Target, 6-carboxy-5,6,7,8-tetrahydropterin synthase from Bacteroidota: MAVRVIRKAYFNSAHRLYKKGWSDERNLDVFGKCSYPNFHGHNYTLELSVTGEVDLETGYVIDLKKLEMLIQSCVIEKLDHKNLNLDVPELSGKVPTVENVSIMIYEQIKPHFKDKNIQVTLHETNKNTAIYPAVL

Starting antibody Fv, numbered sequentially along its heavy (H:) and light (L:) chains, with target residues left unprefixed: VH: QVQLVQSGAEVVKPGASVKVSCKASGYTFKLYTIHWVRQAPGQGLEWIGSIDILFDDINYAQKFQGRATLTVDTSISTAYMELSRLRSDDTAVYYCTRGPPAYILVPDVWGKGTTVTVSS VL: DIVMTQTPLSLSVTPGQPASISCKSSQSLLSPFGNNDLSWYLQKPGQSPQSLIYKASNRFSGVPDRFSGSGSGTDFTLKISRVEAEDVGVYYCGQSYELPLTFGSGTKVEIK

Co-folded model of the target and the binder:
Amino acid sequence: MAVRVIRKAYFNSAHRLYKKGWSDERNLDVFGKCSYPNFHGHNYTLELSVTGEVDLETGYVIDLKKLEMLIQSCVIEKLDHKNLNLDVPELSGKVPTVENVSIMIYEQIKPHFKDKNIQVTLHETNKNTAIYPAVL
Amino acid sequence: QVQLVQSGAEVVKPGASVKVSCKASGYTFKLYTIHWVRQAPGQGLEWIGSIDILFDDINYAQKFQGRATLTVDTSISTAYMELSRLRSDDTAVYYCTRGPPAYILVPDVWGKGTTVTVSS
Amino acid sequence: DIVMTQTPLSLSVTPGQPASISCKSSQSLLSPFGNNDLSWYLQKPGQSPQSLIYKASNRFSGVPDRFSGSGSGTDFTLKISRVEAEDVGVYYCGQSYELPLTFGSGTKVEIK
Repeated sequence: MAVRVIRKAYFNSAHRLYKKGWSDERNLDVFGKCSYPNFHGHNYTLELSVTGEVDLETGYVIDLKKLEMLIQSCVIEKLDHKNLNLDVPELSGKVPTVENVSIMIYEQIKPHFKDKNIQVTLHETNKNTAIYPAVL
Repeated sequence: QVQLVQSGAEVVKPGASVKVSCKASGYTFKLYTIHWVRQAPGQGLEWIGSIDILFDDINYAQKFQGRATLTVDTSISTAYMELSRLRSDDTAVYYCTRGPPAYILVPDVWGKGTTVTVSS
Repeated sequence: DIVMTQTPLSLSVTPGQPASISCKSSQSLLSPFGNNDLSWYLQKPGQSPQSLIYKASNRFSGVPDRFSGSGSGTDFTLKISRVEAEDVGVYYCGQSYELPLTFGSGTKVEIK
């Protein structure tokens, strides 16, 4: 019987949604206030979901302390109190939308779990959320 | 400073086993993956296997499945690679290298290598 | 397994001149996020490999900016803008897209 467990984590980051090759007018038209040149910040909530069988000896799907250590090293240390445009090389050349950040986090985490289903849910605000992959 | 310090050179006979150690320092050992790669004299690089230490996930190249054994002792920050039923074409320099938690398939720091010579 | 093909096998370079090494993979190394999972390594004479470039174009800390990586999908290039004596050695490409990790046969760079 499969069980899904979720570990939450929080970080704050600054970003600007713009493309360097576009005019200021085009960036404003597409991204609105998110393109303002002084950057702005969000308090992100990450929900990392792991689905798998319950281990008969331990009763765990996964050791949540180990999952917390992974999230700390892969996500928190790289993104918390960082500028997503300037401080995160993995996002270079990409608009740092909640969609792209969620995909980046997934690609860093998934290789640890070849036999378990992973899903990243990333809340940029209490209204704006991305989930990757979209379907388990 | 991040370092991977490997055990000294070994000369062994065909049919024997060898166990190479790789002692890590300067970082949180259990968060990283350790890969083992060998290089025969005058040849390129050949991946043997890896261990994701945090999740105890061990993978071997098909060629080494059943002959190579990867283990760790986290109390002394040391990884081990044991290769059994040695033959002359196992003569090589054996390297450990680490994969960061965000990029476990990407070697970033390498040990100095351990020369293993299989001689009759 | 992904086959990595390097060219040339050897390269003699006048000091201060550029060098270029090609690496081709038997399948695309492009991840869903658009990263190219290719790395470059230098093995100086008598030493272990050292990692230079990851994700096709990102330099590891301490790697001089005269080293640059480029390419996408199956075709990748390492460039050294001005070769120095300390750059002598064998350069390997390697894919980090899937296990088993696989490497090119190497390109020996010498100063002439």

All structures here, and all verdicts on whether a swap strengthens, weakens or maintains binding, come from computation rather than measurement.

## Mutant 1

What do H:D57->N and H:L105->Y do to the starting design?

Prediction: The mutant outperforms it in silico and becomes the working design. In CDR-H2, H:D57 forms a salt bridge with K114; the neutral asparagine instead hydrogen-bonds to the H112 backbone, while the backbone of neighbouring H:I58 bonds to K114. In CDR-H3, H:L105 has no lasting contact, but the larger tyrosine reaches P111. Aromatic rings sit well against proline, though either swap could account for the gain.

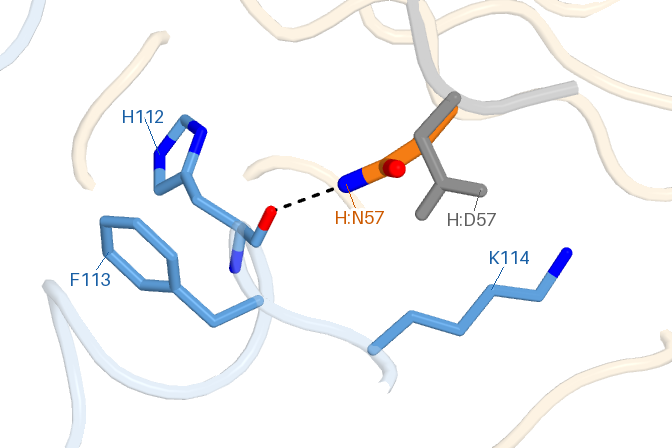
H:D57->N beside H112, F113 and K114, with the old side chain gray, the new one orange and target residues blue. Each close-up shows one of several predicted models, with close polar atoms joined by dashes; some don't hold up in repeat predictions, and the text doesn't count them.

## Mutant 2

How does the working design respond to H:L31->I, H:I58->M and H:Y105->L?

Prediction: It holds level in silico, and the swaps are dropped. Isoleucine only grazes M69 and S73, whereas H:L31 in CDR-H1 rests against M69. H:M58 keeps the K114 bond, which needs only its backbone. The P111 contact goes with the tyrosine, and the light chain loses hydrogen bonds to E107. The contacts do not explain why these losses are tolerated.

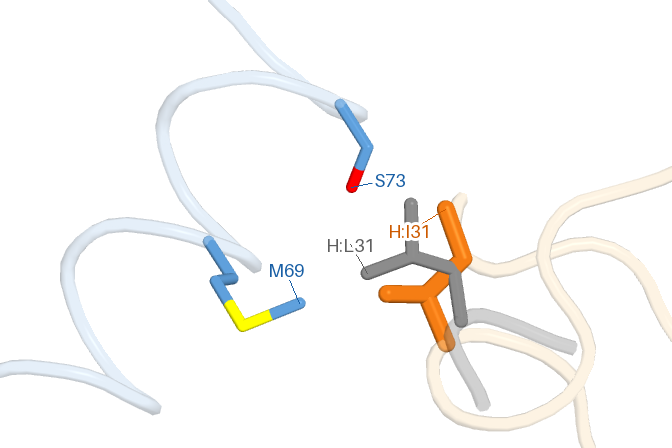
H:L31->I with M69 and S73.

## Mutant 3

What follows from H:D56->N and H:N59->D in CDR-H2?

Prediction: The mutant matches the working design in silico and is set aside. Position H:56 stays clear of the target with either residue. H:N59 only brushes K114, while aspartate forms a salt bridge with it. Charge pairs exposed to water often gain little, which may be the case here.

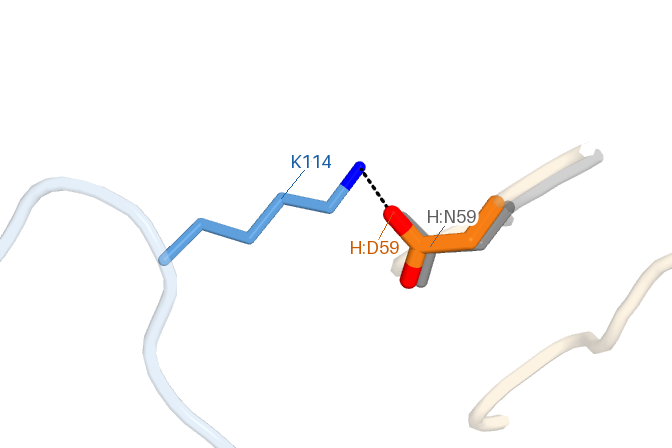
H:N59->D with K114.

## Mutant 4

How do H:L31->A, H:F55->Y and H:N57->V fare together?

Prediction: They underperform severely in silico, and the complex cannot be modelled reliably, so the new contacts are unknown. H:F55 normally nestles among I62, K66, L70, H112 and F113, a largely nonpolar pocket that may not accommodate a hydroxyl. But alanine also offers M69 less surface, and valine lacks the amide that bonds to H112, so the cause stays open.

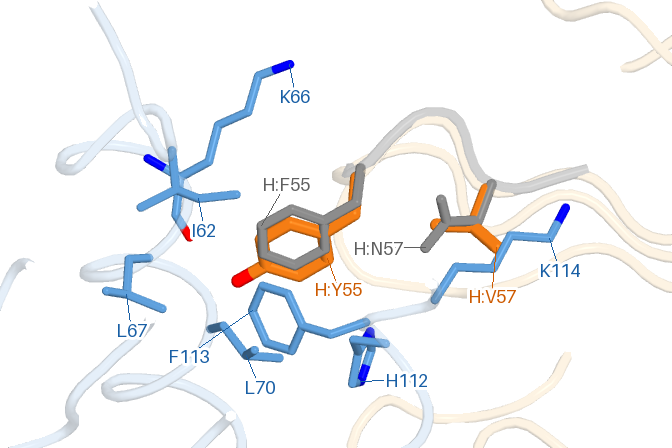
H:F55->Y and H:N57->V, overlaid on the working design's pose, near I62, K66, L70, H112, F113 and K114.

## Mutant 5

What is the effect of H:P101->V with L:F33->Y?

Prediction: This pair underperforms in silico. In CDR-H3, valine keeps proline's S73 contact and backbone bond to H112 and adds C74, though H:A102 loses K78. In CDR-L1, L:F33 lies against L91, K94, N100, I103, M104 and E107; tyrosine gives up L91, N100 and the backbone bond to E107. Its hydroxyl may fit this partly hydrophobic patch poorly, but neither swap is tested alone.

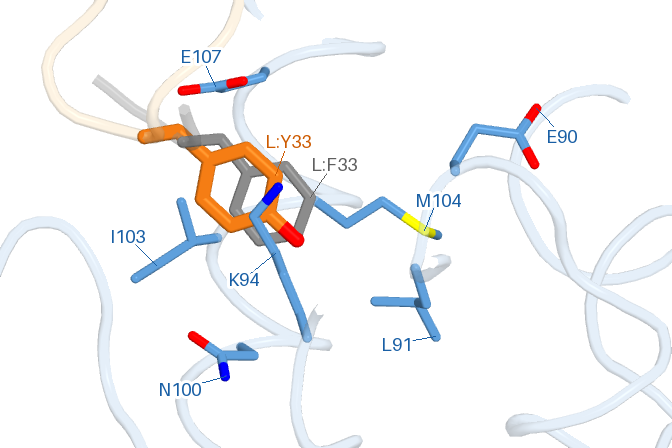
L:F33->Y with L91, K94, N100, I103, M104 and E107.

## Mutant 6

Where do H:L31->I, H:P101->T and L:S31->T leave the design?

Prediction: The result is a tie in silico, so nothing is carried forward. Isoleucine retains M69, and L:T31 keeps a hydroxyl to bond with E107. H:T101 preserves proline's contacts and adds C74, just as the similarly shaped valine does. That hints that the tyrosine is the bigger problem in mutant 5.

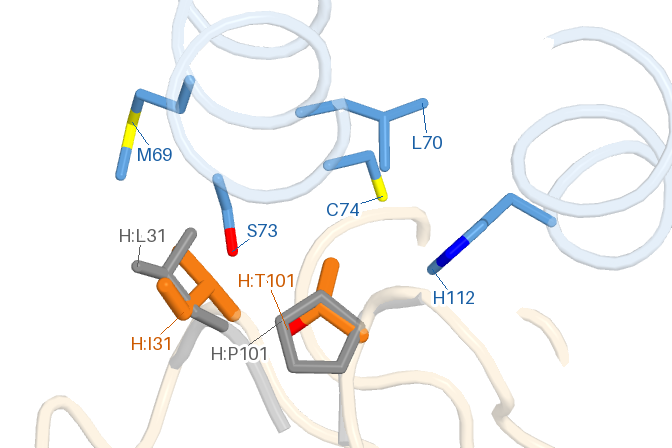
H:P101->T and H:L31->I near M69, S73, C74 and H112.

## Mutant 7

What happens with L:F33->I and L:N58->F?

Prediction: The mutant outperforms the working design in silico and replaces it. Isoleucine no longer leans on K94 but keeps the rest of the patch and the backbone bond to E107. In CDR-L2, phenylalanine reaches P89, where asparagine makes no lasting contact. L:N35 also gains hydrogen bonds to K94 and the E90 backbone, and H:N57 settles against K114. The new ring contact, room freed around K94, or both could be responsible.

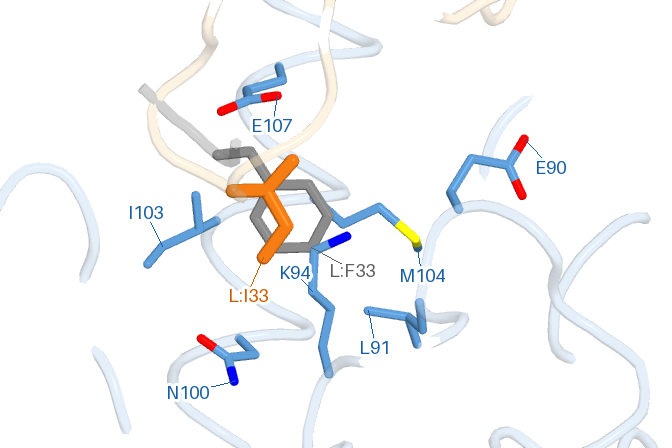
L:F33->I with L91, K94, N100, I103, M104 and E107.

## Mutant 8

How does the design fare with L:S31->T, L:I33->L and L:S57->L?

Prediction: It outperforms its parent in silico, and all three swaps enter the working design. Threonine preserves the E107 hydrogen bond. L:L33 trades side-chain contact with L91 and E107 for K94, retaining N100, I103, M104 and its backbone bond. Position L:57 stays off the target, while L:K55 now meets E90 and L:P32 leaves E107. Leucine's shape may suit the patch better, but the contacts give no clear explanation.

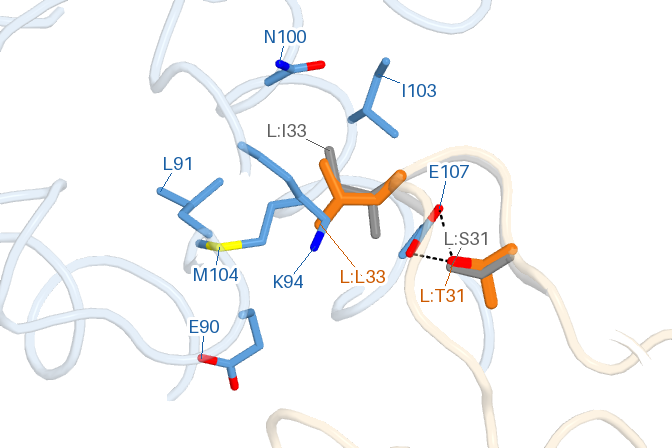
L:I33->L and L:S31->T near L91, K94, N100, I103, M104 and E107.

## Mutant 9

What comes of H:L54->W and L:L33->P?

Prediction: In silico, the mutant underperforms by a wide margin. In CDR-H2, tryptophan keeps leucine's hold on K66 and M69 and adds a bond to the K66 backbone, though H:K30 loses M69. Proline has no backbone NH to donate, and position L:33 now bonds to K94 instead of E107 and leaves N100. L:T31 loses its E107 bond too. A disturbed CDR-L1 is a plausible cause, although tryptophan's bulk may contribute.

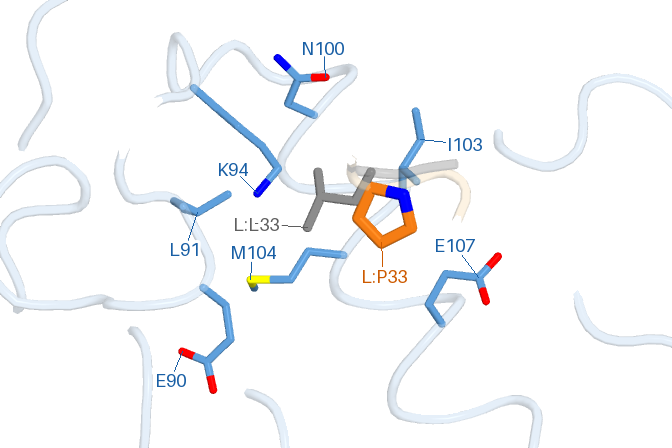
L:L33->P with K94, N100, I103, M104 and E107.

## Mutant 10

How do H:P101->F and L:T31->V compare with the working design?

Prediction: They underperform it in silico. Phenylalanine extends beyond S73 to L70, C74 and H112, but H:A102 loses C74 and H:N57 no longer lies against K114. Valine resembles threonine without the hydroxyl, so it touches E107 but cannot hydrogen-bond to it. Crowding by the ring or the lost bond may outweigh the added contacts.

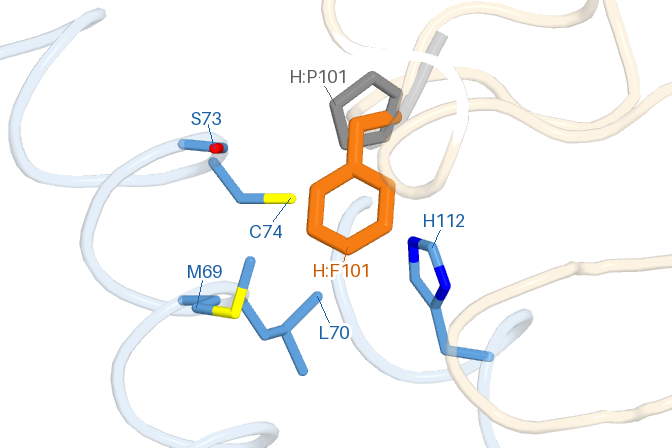
H:P101->F with L70, S73, C74 and H112.

## Mutant 11

What results from H:N57->S, H:I58->R and L:Y54->D?

Prediction: Performance in silico is about unchanged, and the working design stays. The shorter serine loses asparagine's hydrogen bond and contact with K114, but H:N59 picks up a bond to that lysine, perhaps compensating. H:R58 keeps the backbone bond to K114, and H:Y103 gains one with Q108. Framework residue L:Y54 only skims P89, so aspartate has little contact to lose.

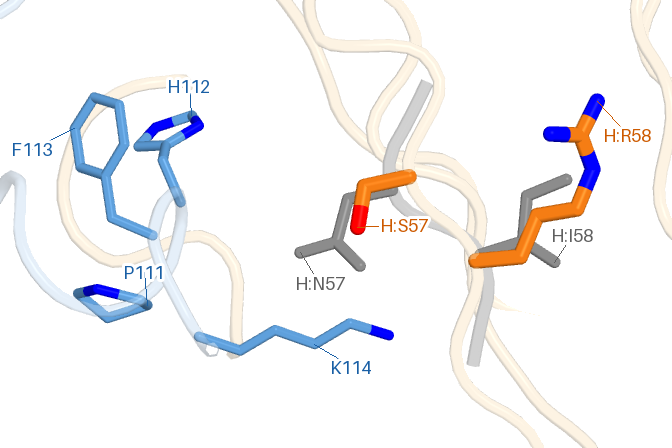
H:N57->S and H:I58->R near P111, H112, F113 and K114.

## Mutant 12

What do H:L54->M and H:I104->R change?

Prediction: The mutant runs even in silico and is not adopted. Methionine, flexible and nonpolar, reproduces leucine's contacts with K66 and M69. In CDR-H3, arginine covers P111 and H112 as isoleucine does, presumably with its long hydrocarbon stem. Its extra hydrogen bond to the P111 backbone brings no evident benefit.

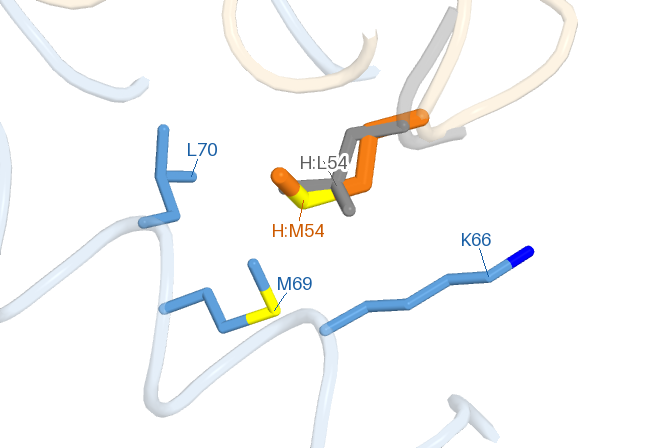
H:L54->M with K66, M69 and L70.

## Mutant 13

What happens to CDR-H3 with H:Y103->S and H:I104->V?

Prediction: The design performs comparably in silico, and neither swap is kept. Serine loses the tyrosine's contact with E90, while valine still covers P111 and H112, and H:D52 draws against H112. The ring at H:103 appears dispensable in this combination.

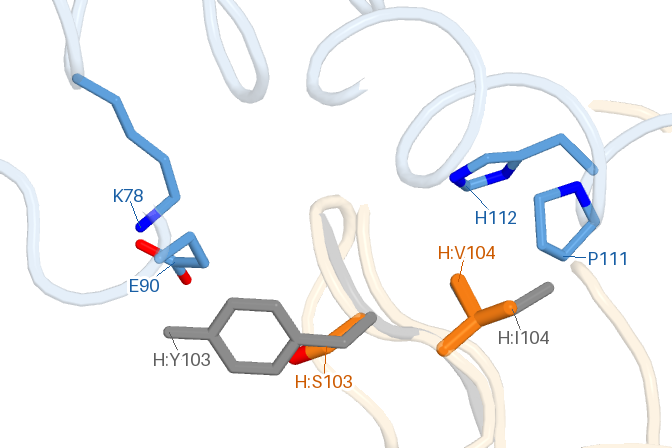
H:I104->V and H:Y103->S near K78, E90, P111 and H112.

## Mutant 14

What is the outcome of H:F55->D, H:Y105->I and L:F58->E?

Prediction: The mutant underperforms drastically in silico, with no trustworthy placement on the target. The swaps remove the rings that meet the L70 pocket, P111 and P89, respectively. Burying aspartate in a nonpolar pocket should be costly, and mutant 4 also alters H:F55 with a similar result. That casts suspicion on this position without isolating it.

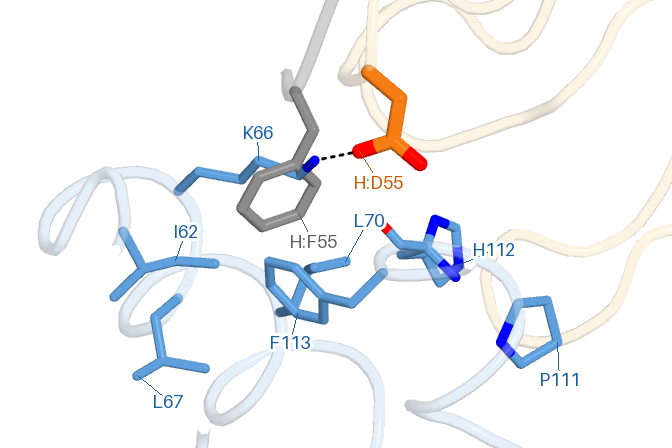
H:F55->D with I62, K66, L70, H112 and F113.

## Mutant 15

How does the pair H:K30->N and H:Y103->F perform?

Prediction: It is on a par with the working design in silico and goes no further. Asparagine loses the contact that the longer lysine makes with M69 from CDR-H1. Phenylalanine lies against E90 as tyrosine does. Neither the lysine nor the hydroxyl seems essential.

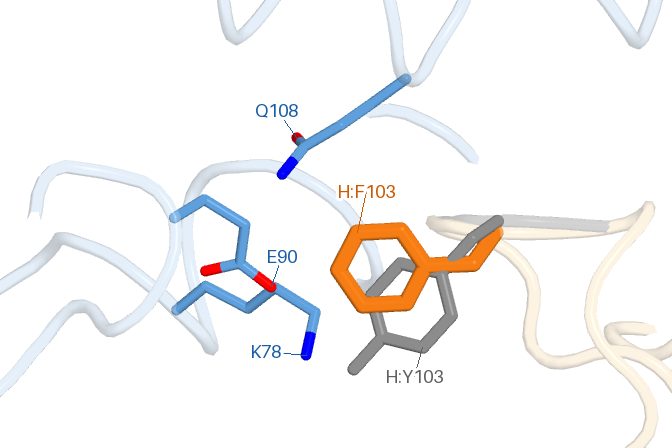
H:Y103->F with K78, E90 and Q108.

## Mutant 16

What follows from H:L54->R and L:Y54->V?

Prediction: The mutant heavily underperforms in silico. Arginine abandons K66 and M69, backbone bond included, and hydrogen-bonds to S73. H:K30 and H:L31 also lose M69, and H:F55 loses I62, while CDR-L1 picks up Y132 and a bond to K94. Valine gives up only a faint P89 contact, whose loss is tolerated in mutant 11. Arginine is therefore the likelier cause, perhaps because its charge sits badly beside K66.

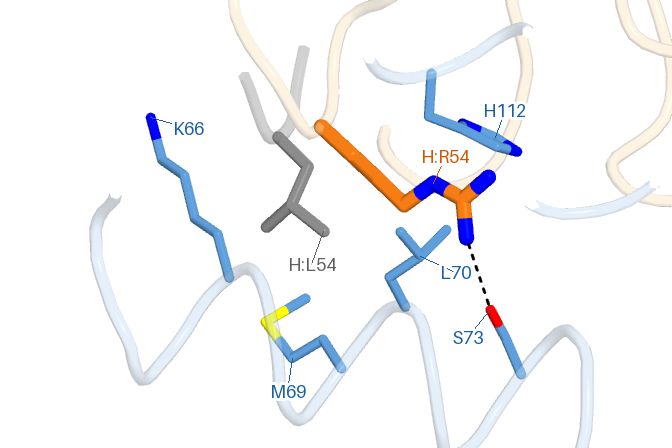
H:L54->R with K66, M69, L70 and S73.

## Mutant 17

What do H:Y103->E, L:L33->F and L:N35->K do together?

Prediction: The combination underperforms in silico. Glutamate loses contact with the like-charged E90. Phenylalanine covers the same patch as leucine, but its backbone bonds to K94 instead of E107. In CDR-L1, lysine also trades asparagine's bonds to E90 and K94 for one to the S92 backbone, while L:T31 loses E107 and L:K55 loses E90. Disruption of this polar network may explain the decline, with no single swap identifiable as the cause.

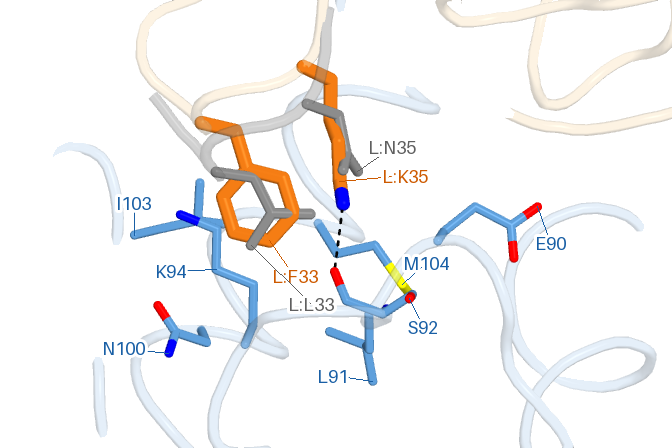
L:L33->F and L:N35->K near E90, S92, K94, N100, I103 and M104.

## What the target favors

The best design is mutant 8, which far outperforms the start in silico and has a confidently modelled interface. It carries H:D57->N, H:L105->Y, L:S31->T, L:F33->L, L:S57->L and L:N58->F.

Final sequence: VH: QVQLVQSGAEVVKPGASVKVSCKASGYTFKLYTIHWVRQAPGQGLEWIGSIDILFDNINYAQKFQGRATLTVDTSISTAYMELSRLRSDDTAVYYCTRGPPAYIYVPDVWGKGTTVTVSS VL: DIVMTQTPLSLSVTPGQPASISCKSSQSLLTPLGNNDLSWYLQKPGQSPQSLIYKALFRFSGVPDRFSGSGSGTDFTLKISRVEAEDVGVYYCGQSYELPLTFGSGTKVEIK

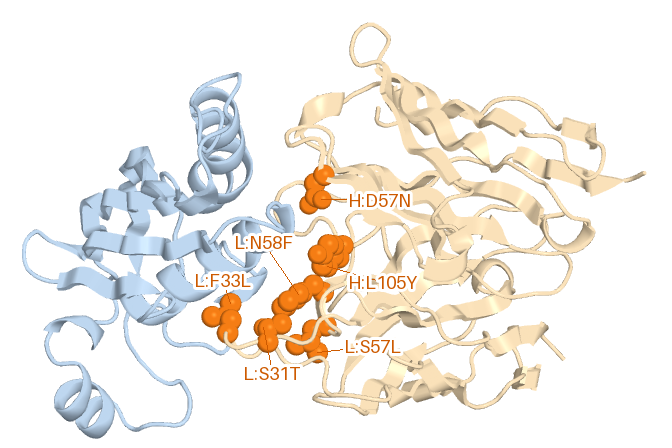
The final complex, with the target pale blue, the binder pale orange and side chains that differ from the start as orange spheres.

Because the swaps come in groups, preferences at single positions are inferences. On the heavy chain, the predictions favor phenylalanine at H:55 in the pocket around I62, L70 and F113, leucine or methionine at H:54 against K66 and M69, and a compact residue at H:101 beside S73. On the light chain, they favor an aliphatic residue, best leucine, at L:33 against I103 and M104, a hydroxyl at L:31 for E107, and asparagine at L:35 for E90 and K94.

Rings at L:58 and H:105, meeting P89 and P111, accompany predicted gains, as does asparagine at H:57, though the two heavy-chain residues can be replaced in some combinations. H:30, H:58, H:103 and H:104 also tolerate changes, and an added salt bridge to K114 brings no predicted advantage.

The predictions argue against polar groups at H:55, arginine or tryptophan at H:54, a bulky ring at H:101, tyrosine or proline at L:33, lysine at L:35 and loss of the L:31 hydroxyl.